The target is an extradiol ring-cleavage dioxygenase from Actinomycetota, or possibly one domain of it. The site is mostly helical and also takes in loops near the N-terminus. The binder is an antibody Fv, numbered sequentially along each chain. All structures and binding effects described here are computed, not measured.

Target sequence: MSLDRFNPDLAVHRLVQELKRDRILREEFERDPAAVAERSGLSAAEVAAIRGRDFKALFELGMHPFLLGQLSRLIFGTTEGTATSAAAEALVASLRGEDAPAS

Starting design: VH: QVQLVQSGAEVKKPGSSVKVSCKASGYTLSRYSMHWVRQAPGQGLEWIGYIHPRLGSIEYNQKFKDKATITADESTNTAYMELSSLRSEDTAVYYCARDEDPDDYWGQGTLVTVSS VL: DIQMTQSPSTLSASVGDRVTITCSASSSVFFLHWYQQKPGKAPKLLIYTASNLQSGVPARFSGSGSGTEFTLTISSLQPDDFATYYCHQLLFPPLTFGQGTKVEVK

Computed backbone of the complex, before any changes:
């Protein structure tokens, strides 16, 4: 069942919600996602996945797909449709097991 | 057995509001996303939004952001969607759905008719 | 927003025909589902994540594709298959549907 994969206690879920509510934190995250993830108490596995844009690893750790999609947009920044398209391509490539594009 | 049972059909006047309920049984509502989808007569499916109570996540289609309000009541295991400022173009069947792989459960639909 | 465009909008077919419906997304998607809907009924999931057959769905239904182009195939149309079919992406809100493809009796 999909519920068995989903981990509601995964710390990245909390971080995504905080980023949605806090513009200053969101701007810091866009500049250095791994640093913000680390000081926000995410696990080493979560921080490494964010640093490497390894969305498949986050999915396998139990991240909910809808928040994973939002996280991809946050990592690639809030700059316009170009960042959104890049986020979509990187997320889909990672979930398919393909190499993620360089940062 | 998982079931989603929606409230009955409504006939409303323009300018009024309606609150459609979706009672879940056979599972804990808060563990899954609950989606709302509408279908105007003879038209296709339109996604309105979802709520995931455990994650505290609510997202709306921008088209419906000022029209629909989605909530959930964990104590009654029931999701709600309220439509405000009703107009004739809001006439549609409204569905709730638990749409997370691999299980697929839909409510029976609620016809909301808006007429002068 | 990711736009989902189905082709054709309407398809006339006979029992036994091979039916192919396509879905094109405006950017890459991953969780792409196919639904069947009959008049007066809620939609029913047929295919999840592009190619996985839902439990209880006949083997004549199959899905293929990745990225932006996806296909639903009915290998030999049966009387029960006259219905409207929708594609739906479930990763990037808004979680958009295609406009639908009505499969009707020739």
């Amino acid at each position: 069942m999909s519920l068995d994969r989903f981990n509601p206690d995964l710390a990245v879920h909390r971080l995504v919600q905080e980023l949605k509510r806090d513009r200053i934190l969101r701007e810091e995250f866009e500049r250095d996602p791994a640093a913000v993830a680390e000081r926000s108490g995410l696990s080493a596995a979560e921080v490494a996945a964010i640093r490497g844009r390894d969305f498949k690893a986050l999915f396998e750790l139990g991240m909910h797909p809808f928040l994973l999609g939002q996280l991809s947009r946050l990592i690639f920044g809030t700059t316009e449709g170009t960042a959104t398209s890049a986020a979509a391509e990187a997320l889909v490539a990672s979930l398919r097991g393909e190499d993620a594009p360089a940062s | 057995q998982v079931q989603l049972v929606q409230s009955g059909a409504e006939v409303k006047k323009p300018g009024s509001s309606v609150k459609v309920s979706c009672k879940a049984s056979g599972y804990t509502l808060s563990r899954y996303s609950m989606h709302w989808v509408r279908q105007a007569p003879g038209q296709g499916l339109e996604w309105i939004g979802y709520i995931h109570p455990r994650l505290g996540s609510i997202e709306y289609n921008q088209k419906f952001k000022d029209k629909a309000t989605i909530t959930a009541d964990e104590s009654t295991n029931t999701a709600y969607m309220e439509l405000s400022s009703l107009r004739s173009e809001d006439t549609a069947v409204y569905y709730c759905a638990r749409d997370e792989d691999p299980d697929d459960y839909w409510g029976q639909g609620t016809l909301v008719t808006v007429s002068s | 927003d990711i736009q989902m465009t189905q082709s054709p909008s309407t398809l006339s077919a006979s029992v036994g025909d091979r039916v192919t419906i396509t879905c094109s997304a405006s950017s890459s998607v991953f969780f792409l589902h196919w639904y069947q809907q009959k008049p007066g009924k809620a939609p029913k999931l047929l295919i999840y994540t592009a190619s996985n057959l839902q439990s209880g769905v006949p083997a004549r239904f199959s899905g293929s594709g990745s990225g932006t182009e996806f296909t639903l195939t009915i290998s030999s149309l049966q009387p029960d298959d006259f219905a409207t079919y929708y594609c739906h992406q479930l990763l990037f809100p808004p979680l958009t549907f295609g406009q639908g493809t009505k499969v009707e009796v020739k």

Each round modifies the reference, the best design so far.

## Round 1

Heavy-chain D103W gives a poorer predicted binder and is dropped. Neither side chain at this CDR-H3 position holds a steady contact with the target. Hydrogen bonds from heavy-chain G56 to target Q17 and from heavy-chain E100 to target H64 disappear, so the bulky indole may act indirectly.

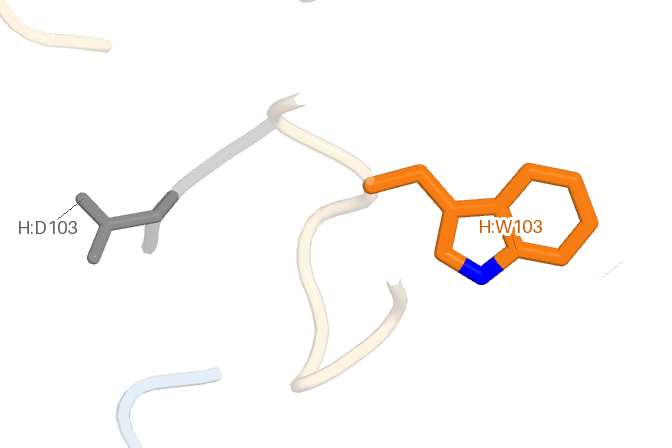
Heavy-chain D103W, with no target residue near enough to draw; close-ups show old side chains in gray, new ones in orange and target residues in blue. Each close-up shows one of several predicted models, with close polar atoms joined by dashes; some don't hold up in repeat predictions, and the text doesn't count them.

## Round 2

With heavy-chain R31S, the design is a better predicted binder and becomes the reference. The CDR-H1 arginine packs against target L3, whereas serine only grazes target F6. The contacts do not explain the gain, though a long, charged side chain may be ill suited to lying against leucine.

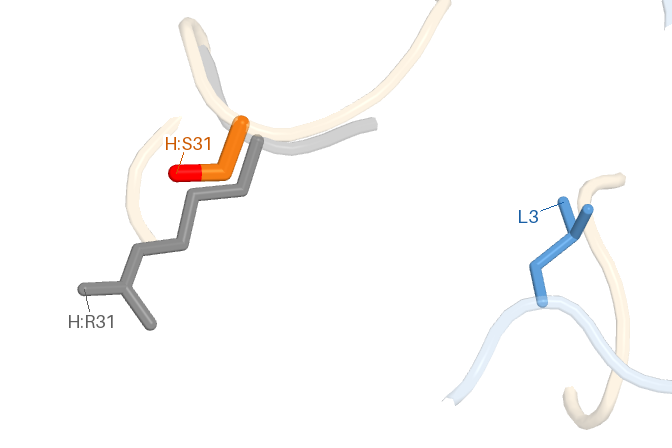
Heavy-chain R31S with target L3.

## Round 3

Heavy-chain T28I, L55Y and G56D, together with light-chain F92L, yield a poorer predicted binder, and none is kept. Heavy-chain position 28 has no steady contact either way. In CDR-H2, Y55 trades target F6 for P8 and hydrogen-bonds to Q17 through its backbone, while D56 forms a salt bridge with target R21.

In light-chain CDR-L3, leucine retains target A88 but gives up G69, R73 and L91. Lost packing may outweigh the new polar contacts, but no single replacement can be blamed.

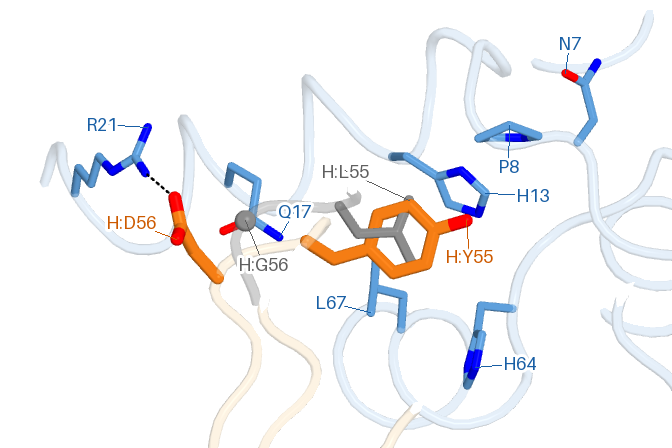
Heavy-chain L55Y and G56D with target P8, H13, Q17, R21, H64 and L67.

## Round 4

Heavy-chain H52S is a far poorer predicted binder, so the histidine stays. Its ring packs against target F6, while serine makes no steady contact. Hydrogen bonds to target Q17 and E89 also go, suggesting that the ring helps seat the wider interface.

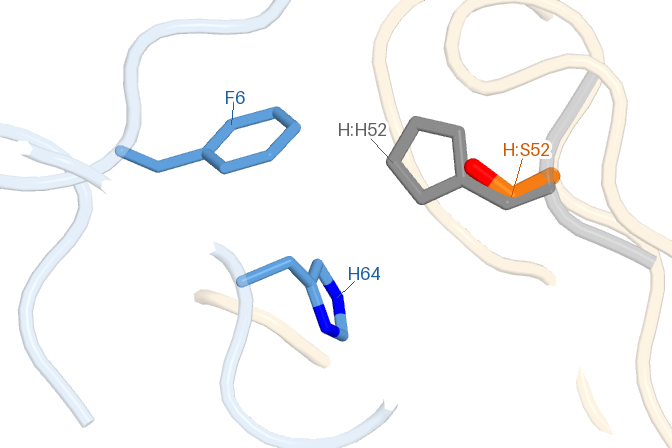
Heavy-chain H52S with target F6 and H64.

## Round 5

Light-chain F31W produces a better predicted binder, which takes over as the reference. Tryptophan preserves this CDR-L1 position's packing on target M1, F59 and P65 and extends it to target L95. The larger ring plausibly covers this hydrophobic patch more fully. Elsewhere, heavy-chain S57 and E59 gain hydrogen bonds to target Q70, and E59 moves its salt bridge from target K20 to R73.

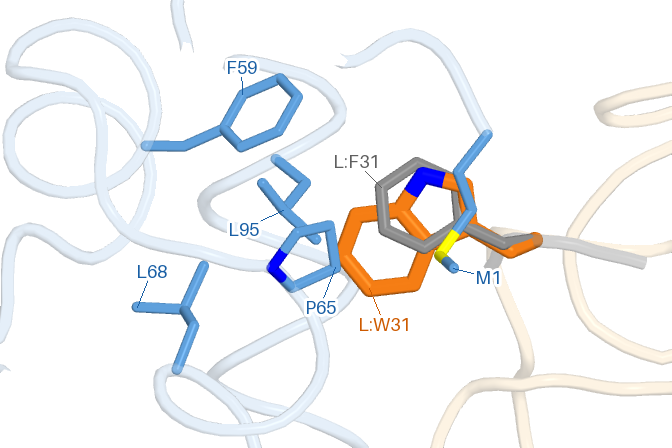
Light-chain F31W with target M1, F59, P65, L68 and L95.

## Round 6

Light-chain F92L alone is about as good a predicted binder as the reference, which stands. Leucine still meets target G69, R73 and A88 but loses T84, A87 and L91, while neighboring light-chain P93 gains a backbone hydrogen bond to target R73. A smaller nonpolar side chain apparently suffices between these helices.

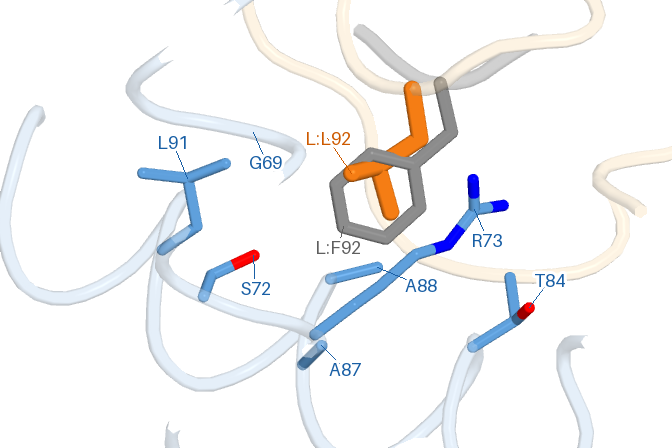
Light-chain F92L with target G69, R73, T84, A87, A88 and L91.

## Round 7

A poorer predicted binder results from heavy-chain D101T, which is discarded. The CDR-H3 aspartate packs on target M1 and S2 and shares a backbone-to-backbone hydrogen bond with M1. Threonine merely brushes S2, and light-chain H33 also loses its hydrogen bond to M1. A looser hold on the target's N-terminus is a likely cause.

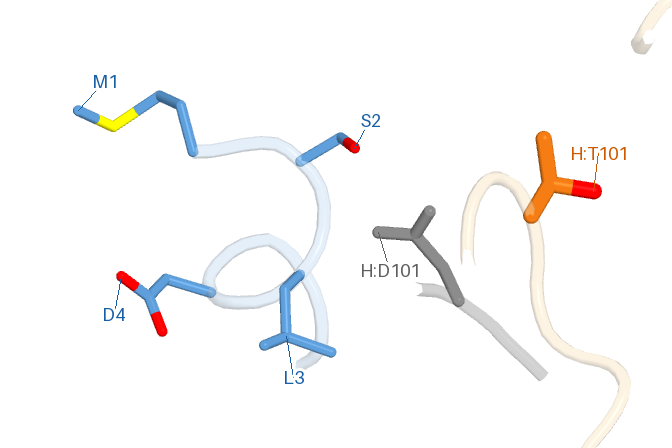
Heavy-chain D101T with target M1, S2, L3 and D4.

## Round 8

Heavy-chain Y50V with light-chain S28G, V29P and F30H makes a far poorer predicted binder, and the reference is retained. The variant cannot be placed reliably, so its contacts are unknown.

In the reference, heavy-chain Y50 packs on target F66 and hydrogen-bonds to Q70, while the three CDR-L1 residues lie along target E89, V92, L95 and R96. Losing aromatic packing and altering the loop backbone could both contribute.

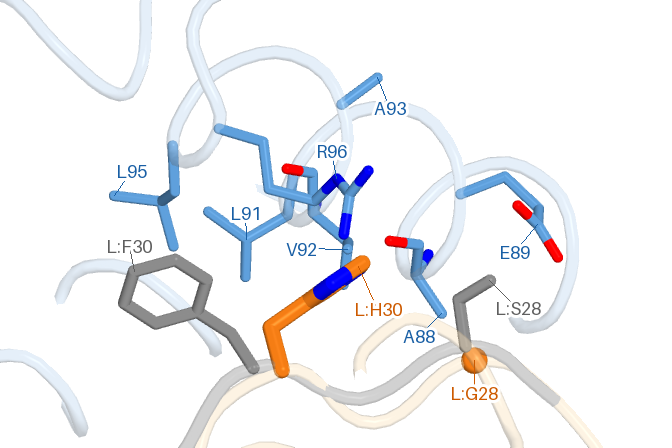
Light-chain F30H and S28G with target E89, V92, L95 and R96.

## Round 9

Combining heavy-chain H52Q, L55F and D101Y with light-chain F30Y gives a far poorer predicted binder, and all are dropped. On the heavy chain, Q52 scarcely reaches target H64, against which the histidine packs in this reference. F55 exchanges target F6 for P8, and Y101 abandons target M1 and S2. Light-chain Y30 keeps target L95 and R96.

Rounds 4 and 7 make heavy-chain positions 52 and 101 suspects, although the effects cannot be separated here.

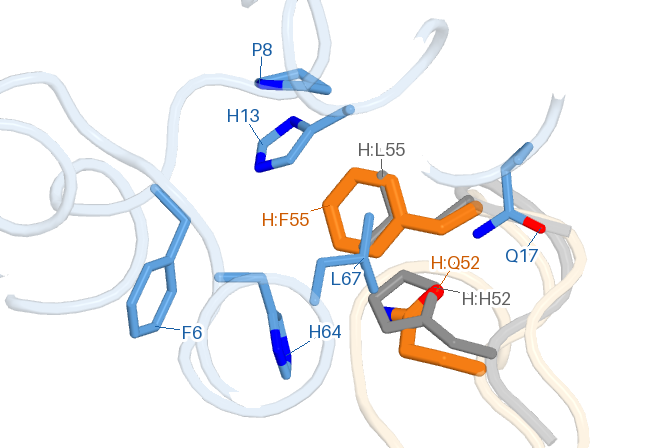
Heavy-chain L55F and H52Q with target F6, P8, H13, H64 and L67.

## Round 10

Light-chain F92Y turns the design into a far poorer predicted binder and is rejected. The antibody adopts a different pose, with tyrosine against target F6 instead of the surface around G69, R73 and A88. Since phenylalanine and leucine both fit, that surface probably cannot accommodate the hydroxyl's extra length or polarity.

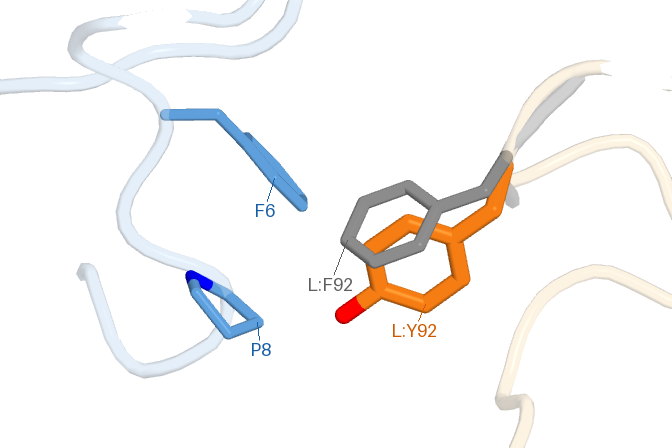
Light-chain F92Y with target F6 and P8.

## Round 11

Heavy-chain D101W plus light-chain S27R, F30I and W31M is a far poorer predicted binder, leaving the reference in place. No trustworthy pose emerges. The set removes the aspartate at the target's N-terminus and both CDR-L1 rings that pack on target L95, and adds an arginine near target A88. Any of these might be responsible.

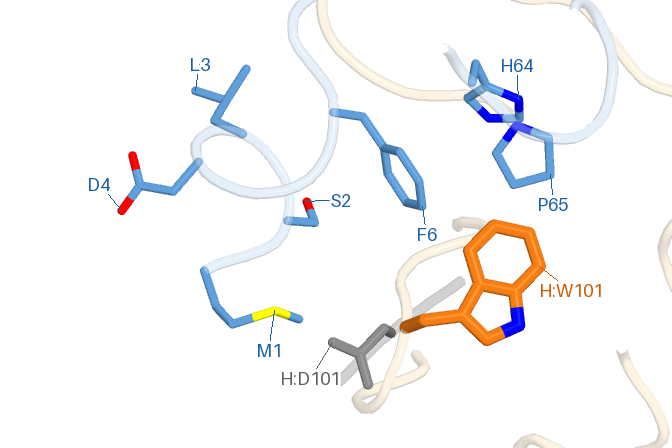
Heavy-chain D101W with target M1, S2, L3, H64 and P65.

## Round 12

Heavy-chain G56D, S57D and P102D with light-chain L95F deliver a better predicted binder, and all four enter the reference. Heavy-chain D57 keeps serine's hydrogen bond to target Q70, adds one to Q17, packs on Q17 and L67, and forms a salt bridge with K20. Heavy-chain E59 also returns from target R73 to K20.

The other positions change little: heavy-chain 56 still grazes target Q17, heavy-chain 102 has no steady contact, and light-chain 95 still packs on target F66. A carboxylate suits the lysine and glutamines, making D57 a plausible source of the gain, but it is not tested alone.

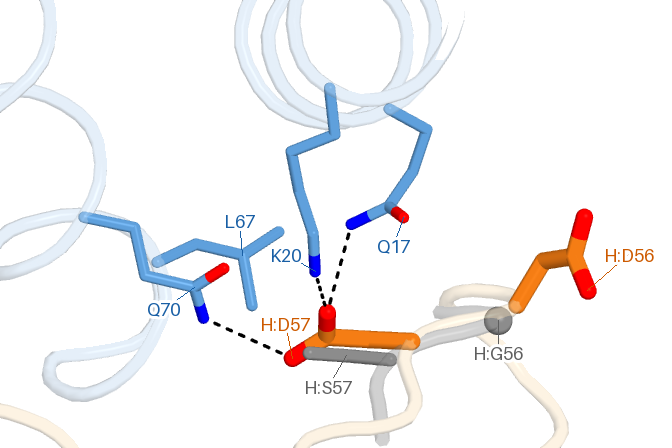
Heavy-chain S57D and G56D with target Q17, K20, L67 and Q70.

## Round 13

Light-chain S28P is neither a better nor a poorer predicted binder and is not adopted. Proline packs on target E89 and V92 just as serine does, suggesting that the hydroxyl is dispensable.

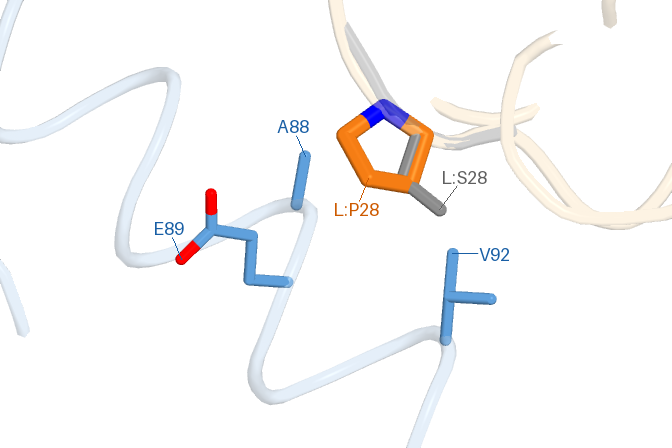
Light-chain S28P with target A88, E89 and V92.

## Round 14

With light-chain F30Y, the design is a comparable predicted binder, and phenylalanine stays. Both rings pack on target L95 and R96. Unlike light-chain position 92, this one seems to have room for a hydroxyl, so F30Y is unlikely to account for round 9 by itself.

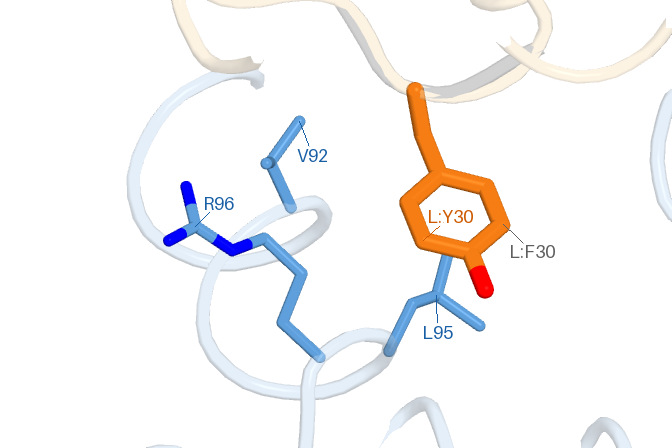
Light-chain F30Y with target V92, L95 and R96.

## Round 15

Heavy-chain E100M leaves an essentially equivalent predicted binder and is not carried forward. Glutamate packs on target L3 and hydrogen-bonds to H64, whereas methionine holds no steady contact. Those interactions appear to add little, perhaps because burying a charge offsets their benefit.

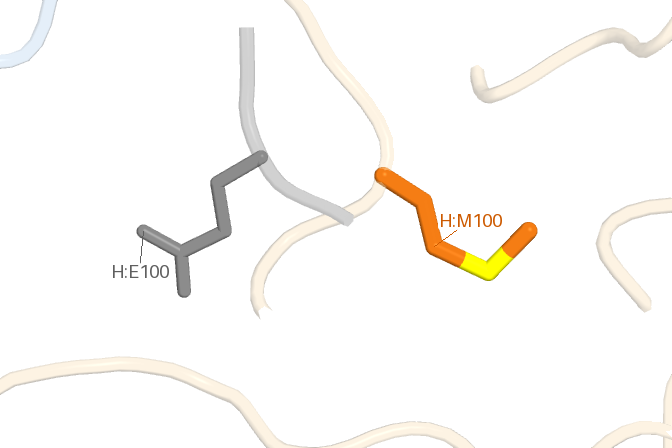
Heavy-chain E100M, with no target residue near enough to draw.

## Round 16

Light-chain S27D is about level with the reference as a predicted binder, so serine remains. Serine only skims target S85 and A88, while aspartate packs on S85 and hydrogen-bonds to it. The new bond may simply replace one with water.

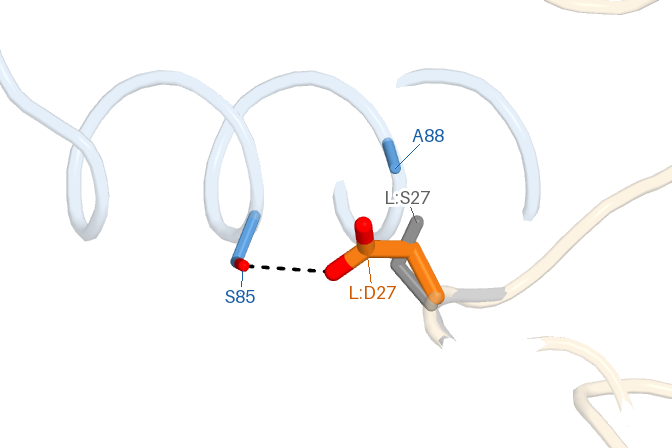
Light-chain S27D with target S85 and A88.

## Round 17

Reverting with light-chain F95L gives a similar predicted binder, and the reference is unchanged. Either hydrophobic side chain packs on target F66, which suggests that the gain in round 12 comes from the heavy-chain replacements.

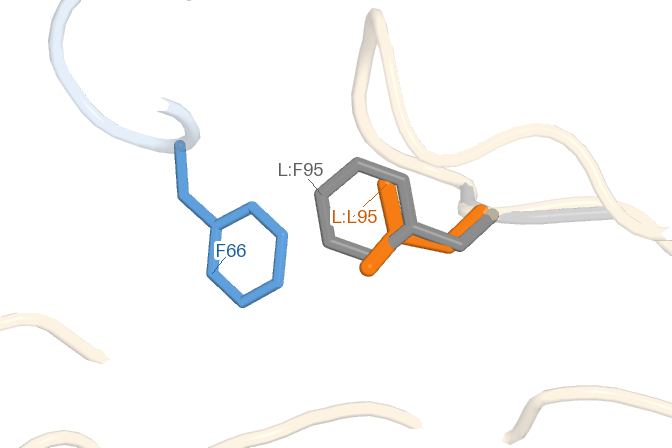
Light-chain F95L with target F66.

## Final design

The best design is the reference from round 12, a far better predicted binder than the start, with a confidently modelled interface. It carries heavy-chain R31S, G56D, S57D and P102D and light-chain F31W and L95F.

Final sequence: VH: QVQLVQSGAEVKKPGSSVKVSCKASGYTLSSYSMHWVRQAPGQGLEWIGYIHPRLDDIEYNQKFKDKATITADESTNTAYMELSSLRSEDTAVYYCARDEDDDDYWGQGTLVTVSS VL: DIQMTQSPSTLSASVGDRVTITCSASSSVFWLHWYQQKPGKAPKLLIYTASNLQSGVPARFSGSGSGTEFTLTISSLQPDDFATYYCHQLLFPPFTFGQGTKVEVK

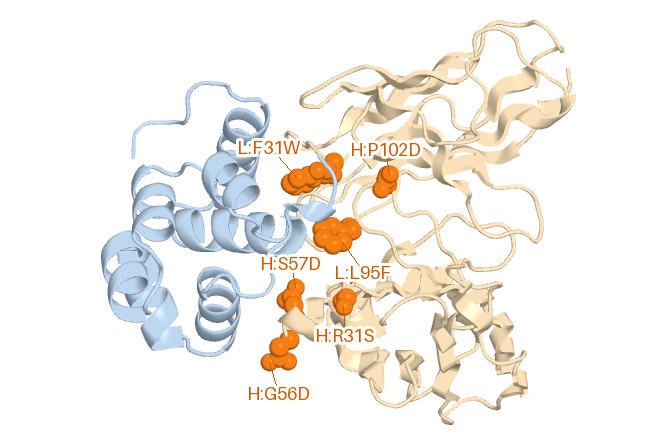
The final complex, with the target in pale blue, the binder in pale orange and side chains that differ from the start as orange spheres.

## What the target wants

The predictions favor hydrophobic packing flanked by acidic residues. Target F66 is surrounded by heavy-chain S33, H35 and Y50 and light-chain L90 and F95. Target F59, P65 and L95 prefer tryptophan to phenylalanine at light-chain 31, and the surface around target G69, R73 and A88 accepts phenylalanine or leucine at light-chain 92.

On the heavy chain, the predictions favor serine over arginine at 31, histidine at 52 against target F6, and aspartate at 101 beside the target's N-terminus. The best design also keeps heavy-chain L55 against target F6, H64 and L67, with D57 and E59 facing target K20 and Q70, though their individual contributions are untested.

Light-chain 27, 28, 30 and 95 and heavy-chain 100 tolerate the single replacements tried, without gain. The predictions argue against tyrosine at light-chain 92 and, on the heavy chain, against serine at 52, threonine at 101 and tryptophan at 103.